# Fitting an antibody to a dihydroneopterin aldolase

A surface that mixes opposite charges, hydrophobic side chains and exposed backbone poses a chemical problem: a binder must cover the greasy parts while replacing the hydrogen bonds that polar groups make with water. Such a site lies on the loops and helices of 7,8-dihydroneopterin aldolase from Ferrovibrio. All structures and outcomes here are computed, not measured.

Target sequence: MTIHDRARAAWAEIPVPAITEASRPARRVFVRDLLLDALIGVYPEELTRAQKVLINMDLWVAETPGQPPRSYAEVVCYDNLVQRTKALLAEGHVGLVETLAERLAGLCLDDPRVLRTRVRVEKPDAIAEAAGVGVEIERRRG

Starting antibody Fv: VH: EVQLVQSGPELKKPGASVKVSCKASGYNITNHLMNWVRQAPGQGLEWMGWILEKLGRRTYADDFKGRFVFSLDTSVSTAYLQISSLKAEDTAVYYCERIGLITNWGQGTLVTVSS VL: DIQVTQSPSSLSASVGDRVTITCITSTDIKDVLNWYQQKPGKVPKLLISGASSLQPGVPSRFSGSGSGTDFTLTISSLQPEDVATYYCLQTRGHPWTFGQGTKVEIK

Predicted structure:
């Protein structure tokens, strides 16, 4: 699949305005394929050994139609989100990918402008036959 | 900066108890696995077990089940190894080791058991 | 229990020599093996995790290789400060098991 084909697939994944939170105008901000080291999992080999986690975060950010952002302060800062993600992983061991996904969703929703988030956390090295295994969650404000 | 500072040397008689402390600074002691390793004089490293409070788990190697107890006191950021009914063969240096993305070792505590 | 056999038990080499230390496990542990260095009178220090991943601040002359049951720590050019006892540790399964250690000395 080419970069062009992935972009087209990502467009097809944008929710139609009929979703409840999406009936408000929203911009999708994202962090795609963030690959980090984590102490995650409950098996003996996972307790002392960092493994790669592949993180995808999509944020649906409220906007006013016809009024583009006027300053950097009006946009969600994905650099800050990445740094906070790194800090979260540095805090210590995470038992389950579900737990990490929930905490990342919480980080995304800390900005009150974020209406909804979709978070995927994968262990790409956990099962040799799979490109990755993990969890994807979606959380909404309200 | 993460640091682990262990309690000083102990001289005990057989049958006594000892409590080795490992005071942690620079991180939340509940969030990381605390490993315990001992080294008898002139011998190699021996894995004793670990405690990971965040997951509510601890594990002991078979030889250390019973008389050896790992615990934490989060109010003073300190891990403990308690050894009851001390035997001469318990004479060793006892290390605490924090497992993280980077590991840290305490300086070791010599426990000497002699009659 | 997973047995870990480390060899040699000791070795003596000249500065600049290539040094190889081997650990063999009784069962397949994938790459779940760490290497530790303990200098005389000092606490142990993790050198390599996951058979081959060099820890921050460890000199590049250290390398690890292997998977399955056979593992090797290599020092490409031995230095005086590398005088130490080296241990491998398997953490594939409980109980975690150290090798017996390899004492490295300079001639």

HC and LC denote the antibody's heavy and light chains, each numbered sequentially. Every step makes one or two swaps in the template, the best design so far.

Initially, HC Asn31, His32 and Lys54 hydrogen-bond to the backbone of target Glu91 and His93, while HC Leu33 and Trp50 cover target Leu47. LC Arg92 and Asp31 form salt bridges with target Glu45 and Arg49, respectively.

## Step 1. LC R92K + LC G93E

This variant has higher predicted affinity than the starting design. In CDR-L3, Lys92 preserves the salt bridge to target Glu45 and also packs against that residue. Glu93, like the glycine, only grazes target Pro44, and HC Leu55 loses its packing on target Gly95. The flexible lysine may fit better, but neither swap is tested alone. Both enter the template.

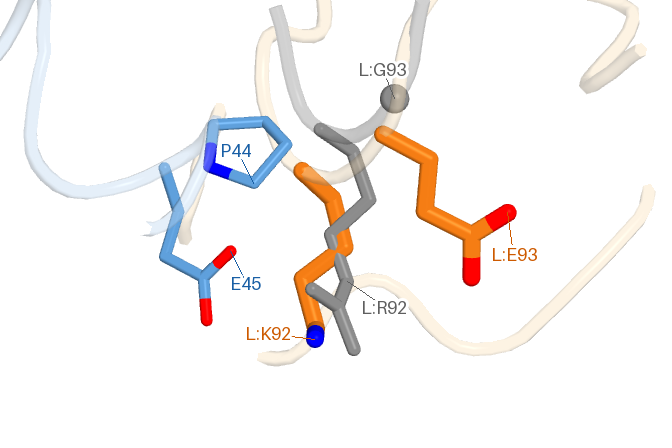
LC R92K + LC G93E near target Pro44 and Glu45, with old side chains gray, new ones orange and target residues blue. Each close-up shows one of several predicted models, with close polar atoms joined by dashes; the text goes by what most predictions agree on, which may be fewer bonds.

## Step 2. LC T91Y + LC K92Y

With these swaps, the antibody is predicted to bind far more loosely, and the template stands. LC Thr91 hydrogen-bonds to target Thr48 and the Glu45 backbone, while LC Lys92 supplies the countercharge for Glu45. The variant has no reliable pose, but two tyrosines remove that charge and plausibly crowd the loop.

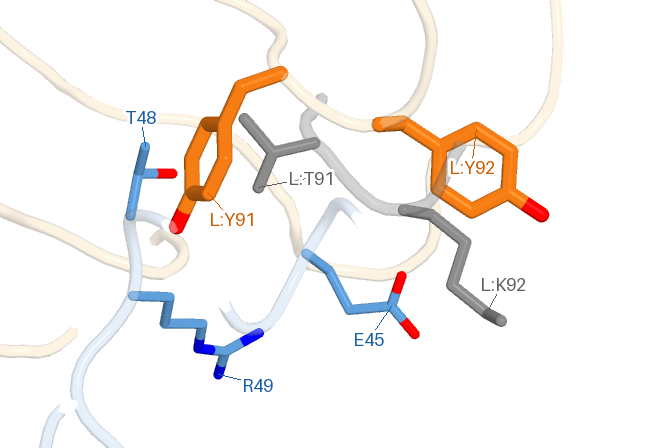
LC T91Y + LC K92Y with target Glu45, Thr48 and Arg49.

## Step 3. HC L33Y + HC L52V

Here the modelled association deteriorates sharply, so neither swap is kept. The leucines, in CDR-H1 and CDR-H2, rest on target Leu47 and His93, respectively. Tyrosine may be too large or valine too short; the variant's placement is too uncertain to tell.

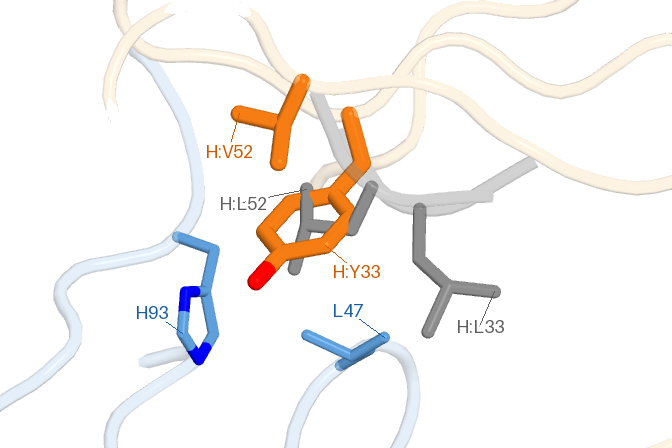
HC L33Y + HC L52V with target Leu47 and His93.

## Step 4. HC L52Y + HC L101V

The predicted effect on binding is a large reduction, and the pair is dropped. HC Leu52 contacts target His93, and Leu101 in CDR-H3 lies against target strand residues Asp37 and Ala38. Enlarging one and shortening the other could spoil either contact, though no dependable pose emerges.

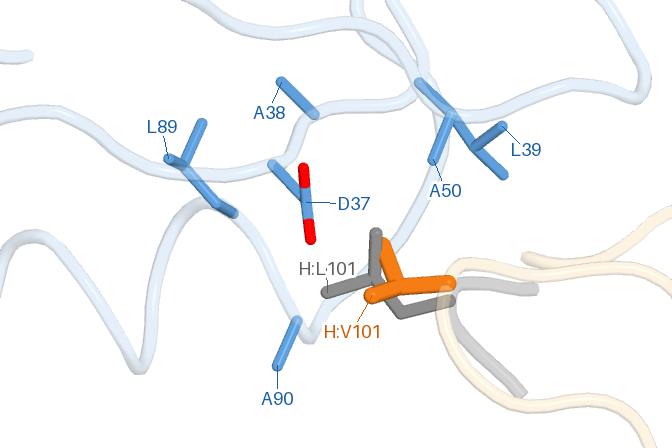
HC L101V with target Asp37, Ala38, Leu39 and Leu89.

## Step 5. HC H32K + LC K30Y

Carrying these swaps, the antibody is probably a much weaker binder than the template, which remains. The modelled complex is unreliable. HC His32 normally packs on target Glu91 and Gly92 and hydrogen-bonds to the Glu91 backbone, a fit lysine may not reproduce. LC Lys30 only brushes target Asp125 and Ala126, making His32 the likelier, though unproven, cause.

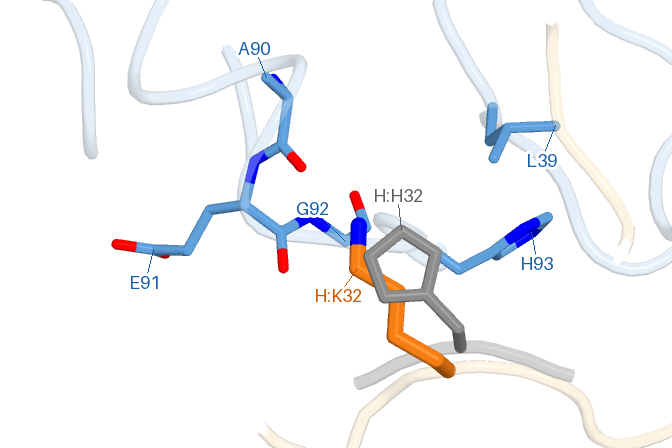
HC H32K, laid onto the template's pose, with target Glu91, Gly92 and His93.

## Step 6. HC L33A + LC K92T

Compared with the template, this variant shows a large loss of predicted affinity and is discarded. Alanine removes most of the HC side chain covering target Leu47, and threonine cannot form the LC salt bridge to target Glu45. Either could explain why no convincing pose is found.

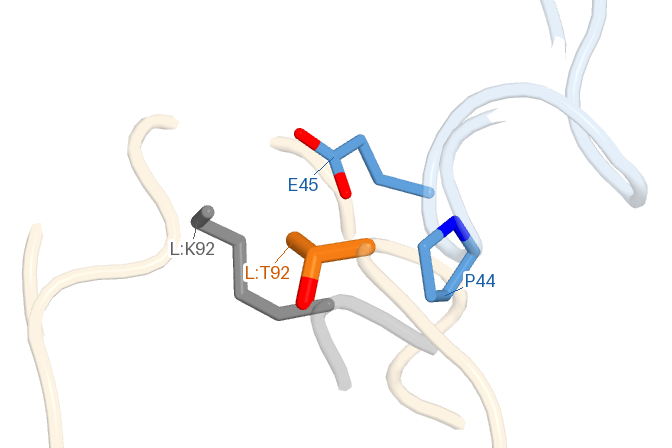
LC K92T, laid onto the template's pose, with target Pro44 and Glu45.

## Step 7. HC G100M + LC H94L

Predicted affinity is far lower for this pair, leaving the template unchanged. HC Gly100 makes only glancing contact with target Leu39, and LC His94 packs on target Pro44. Methionine may not fit where glycine sits, but an uncertain pose and a second swap leave the cause open.

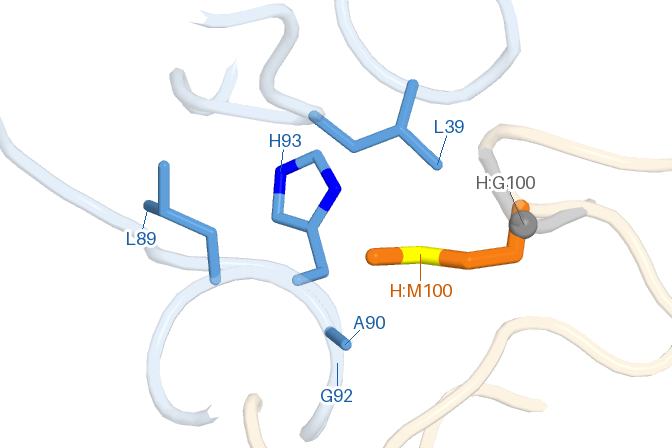
HC G100M with target Leu39, Leu89 and His93.

## Step 8. LC D31Q

With this swap, the antibody is expected to bind about as before, so the template keeps aspartate. Asp31 in CDR-L1 forms a salt bridge and a backbone hydrogen bond with target Arg49, whereas neutral glutamine scarcely reaches it. The ion pair apparently contributes little overall, perhaps because water competes for both charges.

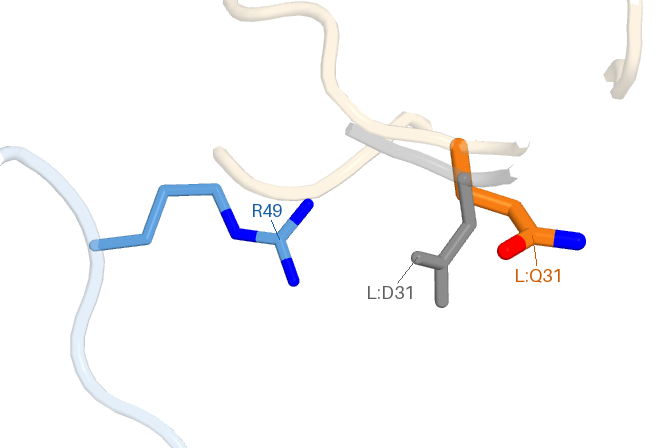
LC D31Q with target Arg49.

## Step 9. HC G100L + LC T91I

The computed association worsens greatly, and both swaps are set aside. Leucine adds bulk near target Leu39. Isoleucine is branched like LC Thr91 but lacks a hydroxyl for hydrogen bonding to target Thr48. With no trustworthy pose, both remain possible explanations.

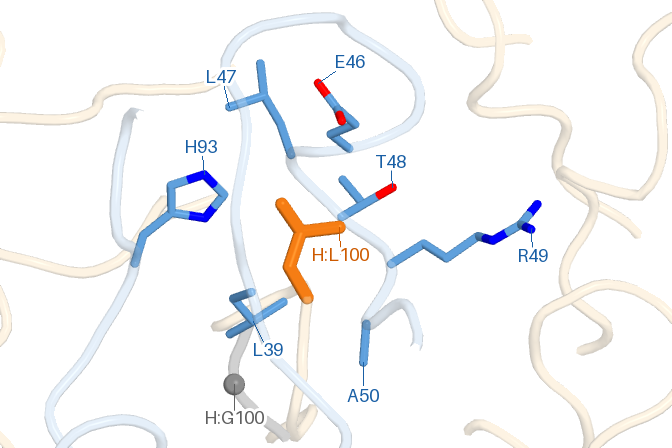
HC G100L, laid onto the template's pose, with target Leu39, Leu47 and Thr48.

## Step 10. LC V32W

The modelled effect on binding is a reduction, so valine stays. Both side chains pack on target Glu45 and Arg49, and the contacts therefore do not explain the difference. The large indole may sit awkwardly between these charged residues.

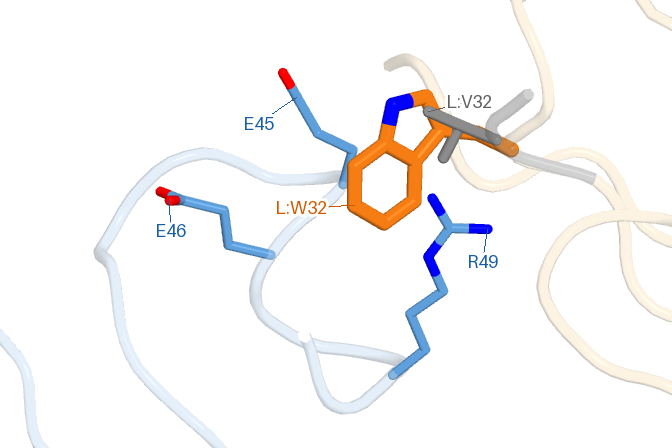
LC V32W with target Glu45, Glu46 and Arg49.

## Step 11. HC L101Y

Carrying this swap, the antibody is predicted to be a stronger binder than the template. Leucine packs on target Asp37 and Ala38. Tyrosine packs on Ala38, Leu39, Ala50 and Leu89, and hydrogen-bonds to the backbone of both leucines. A ring tipped with a hydroxyl seems well suited to hydrophobic side chains bordered by free backbone groups. HC Tyr101 joins the template.

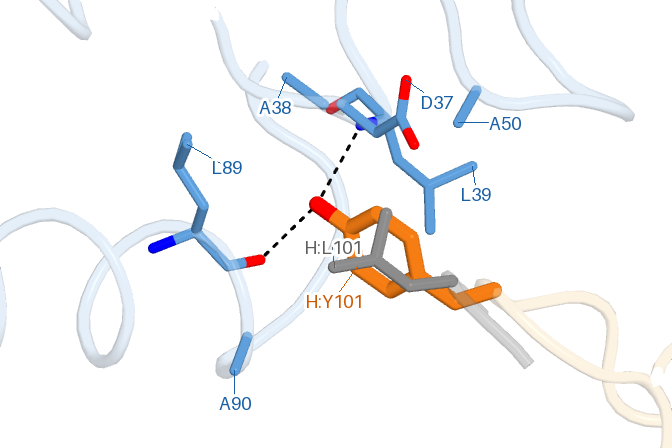
HC L101Y with target Ala38, Leu39, Ala50 and Leu89.

## Step 12. HC G100V + LC K92P

Against the new template, this variant shows a steep loss of predicted affinity, lacks a credible pose and is dropped. Valine adds a branched side chain near target Leu39. Proline removes the LC salt bridge to target Glu45 and restricts the CDR-L3 backbone. Again, the Gly100 swap cannot be judged apart from its partner.

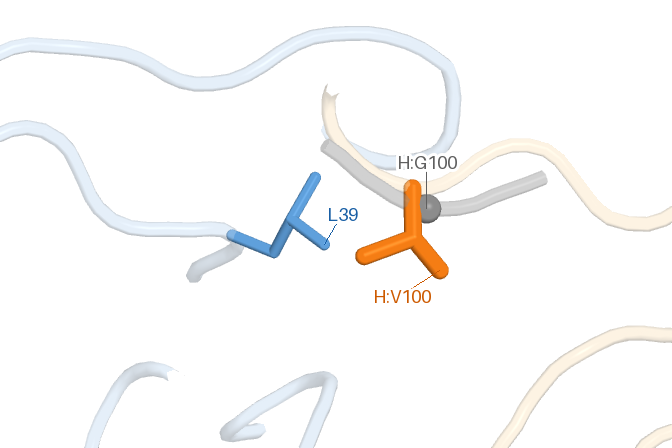
HC G100V, laid onto the template's pose, with target Leu39.

## Step 13. LC G50S + LC W96Y

Predicted affinity is higher, and both swaps enter the template. In CDR-L2, Ser50 hydrogen-bonds to target Arg49, which glycine only skims. In CDR-L3, Tyr96 gives up tryptophan's packing on target Leu47, keeps Thr48, and adds packing on Pro44 and a hydrogen bond to its backbone. LC Val32 also gains packing on Arg49, while LC Thr91 loses packing on Thr48. Either new hydroxyl, or both, may account for the gain.

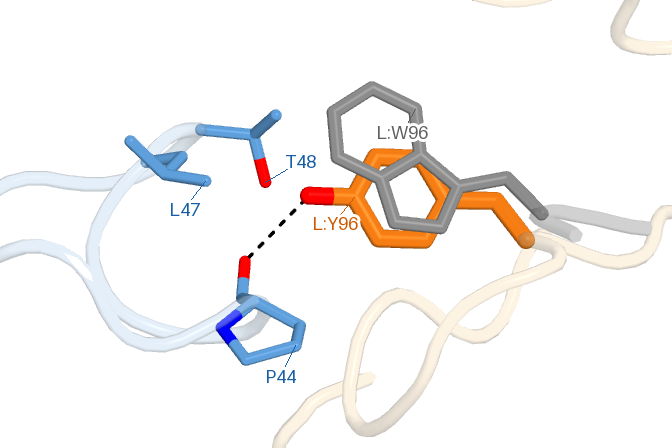
LC W96Y with target Pro44, Leu47 and Thr48.

## Step 14. LC K30F + LC V32Q

With these swaps, the antibody is expected to bind much more loosely, and the template stands. LC Lys30 has no persistent target contact, whereas LC Val32 packs on target Glu45 and Arg49. A longer, polar glutamine may disturb that fit, but the pose is unresolved and phenylalanine could share the blame.

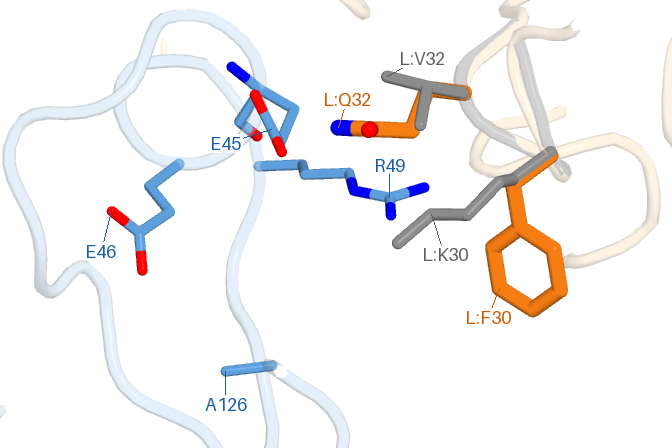
LC K30F + LC V32Q, laid onto the template's pose, with target Glu45, Arg49 and Ala126.

## Step 15. LC Y96K

The modelled association deteriorates, so tyrosine is retained. Lysine still packs on target Thr48 but loses both the packing and the hydrogen bond at target Pro44. LC Thr91 regains packing on Thr48 yet loses its backbone hydrogen bond to target Glu45. A rigid ring apparently supports this part of the interface better than a flexible, charged chain.

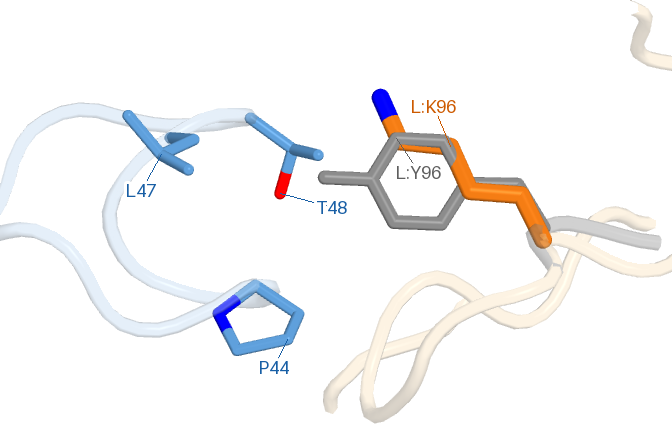
LC Y96K with target Pro44, Leu47 and Thr48.

## Step 16. HC L55P + HC Y101S

The predicted effect is a large reduction in binding, and neither swap is kept. Ser101 only grazes target Leu39, losing tyrosine's broad packing and both hydrogen bonds; a hydroxyl seems insufficient without the ring's reach. Pro55 loses leucine's faint contacts, and HC Lys54 and Arg57 lose their hydrogen bonds to the backbone of target His93 and Val42. Proline may distort CDR-H2, so both swaps could contribute.

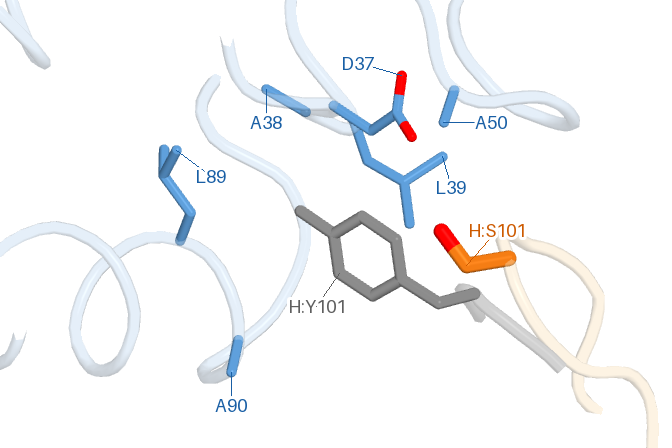
HC Y101S with target Ala38, Leu39, Ala50 and Leu89.

## What this target wants

The best design is the template from step 13, carrying HC L101Y + LC G50S + LC R92K + LC G93E + LC W96Y. It has a confidently modelled interface and is predicted to bind far better than the starting antibody.

Final sequence: VH: EVQLVQSGPELKKPGASVKVSCKASGYNITNHLMNWVRQAPGQGLEWMGWILEKLGRRTYADDFKGRFVFSLDTSVSTAYLQISSLKAEDTAVYYCERIGYITNWGQGTLVTVSS VL: DIQVTQSPSSLSASVGDRVTITCITSTDIKDVLNWYQQKPGKVPKLLISSASSLQPGVPSRFSGSGSGTDFTLTISSLQPEDVATYYCLQTKEHPYTFGQGTKVEIK

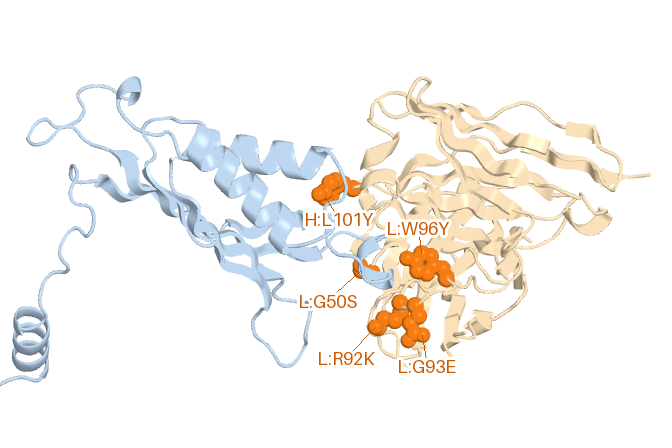
The final complex, with the target pale blue, the antibody pale orange and side chains that differ from the start as orange spheres.

The predictions favor side chains that combine packing with hydrogen bonds to the target's backbone. The clearest case is tyrosine at HC 101, against target Leu39 and Leu89. Tyrosine at LC 96 plays a similar role at target Pro44.

Around target Glu45, Thr48 and Arg49, the favored LC residues are a positive side chain at 92, threonine at 91, compact valine at 32 and serine at 50, while the charge at 31 appears dispensable. On the HC, the favored design keeps Leu33 and Trp50 over target Leu47, Leu52 against target His93, and the hydrogen bonds from Asn31, His32, Lys54 and Arg57 to the target's backbone.

The predictions argue against tryptophan at LC 32 and lysine at LC 96. They also discourage replacing HC Gly100, shortening HC 101 or removing the charge at LC 92, although that evidence comes only from paired swaps.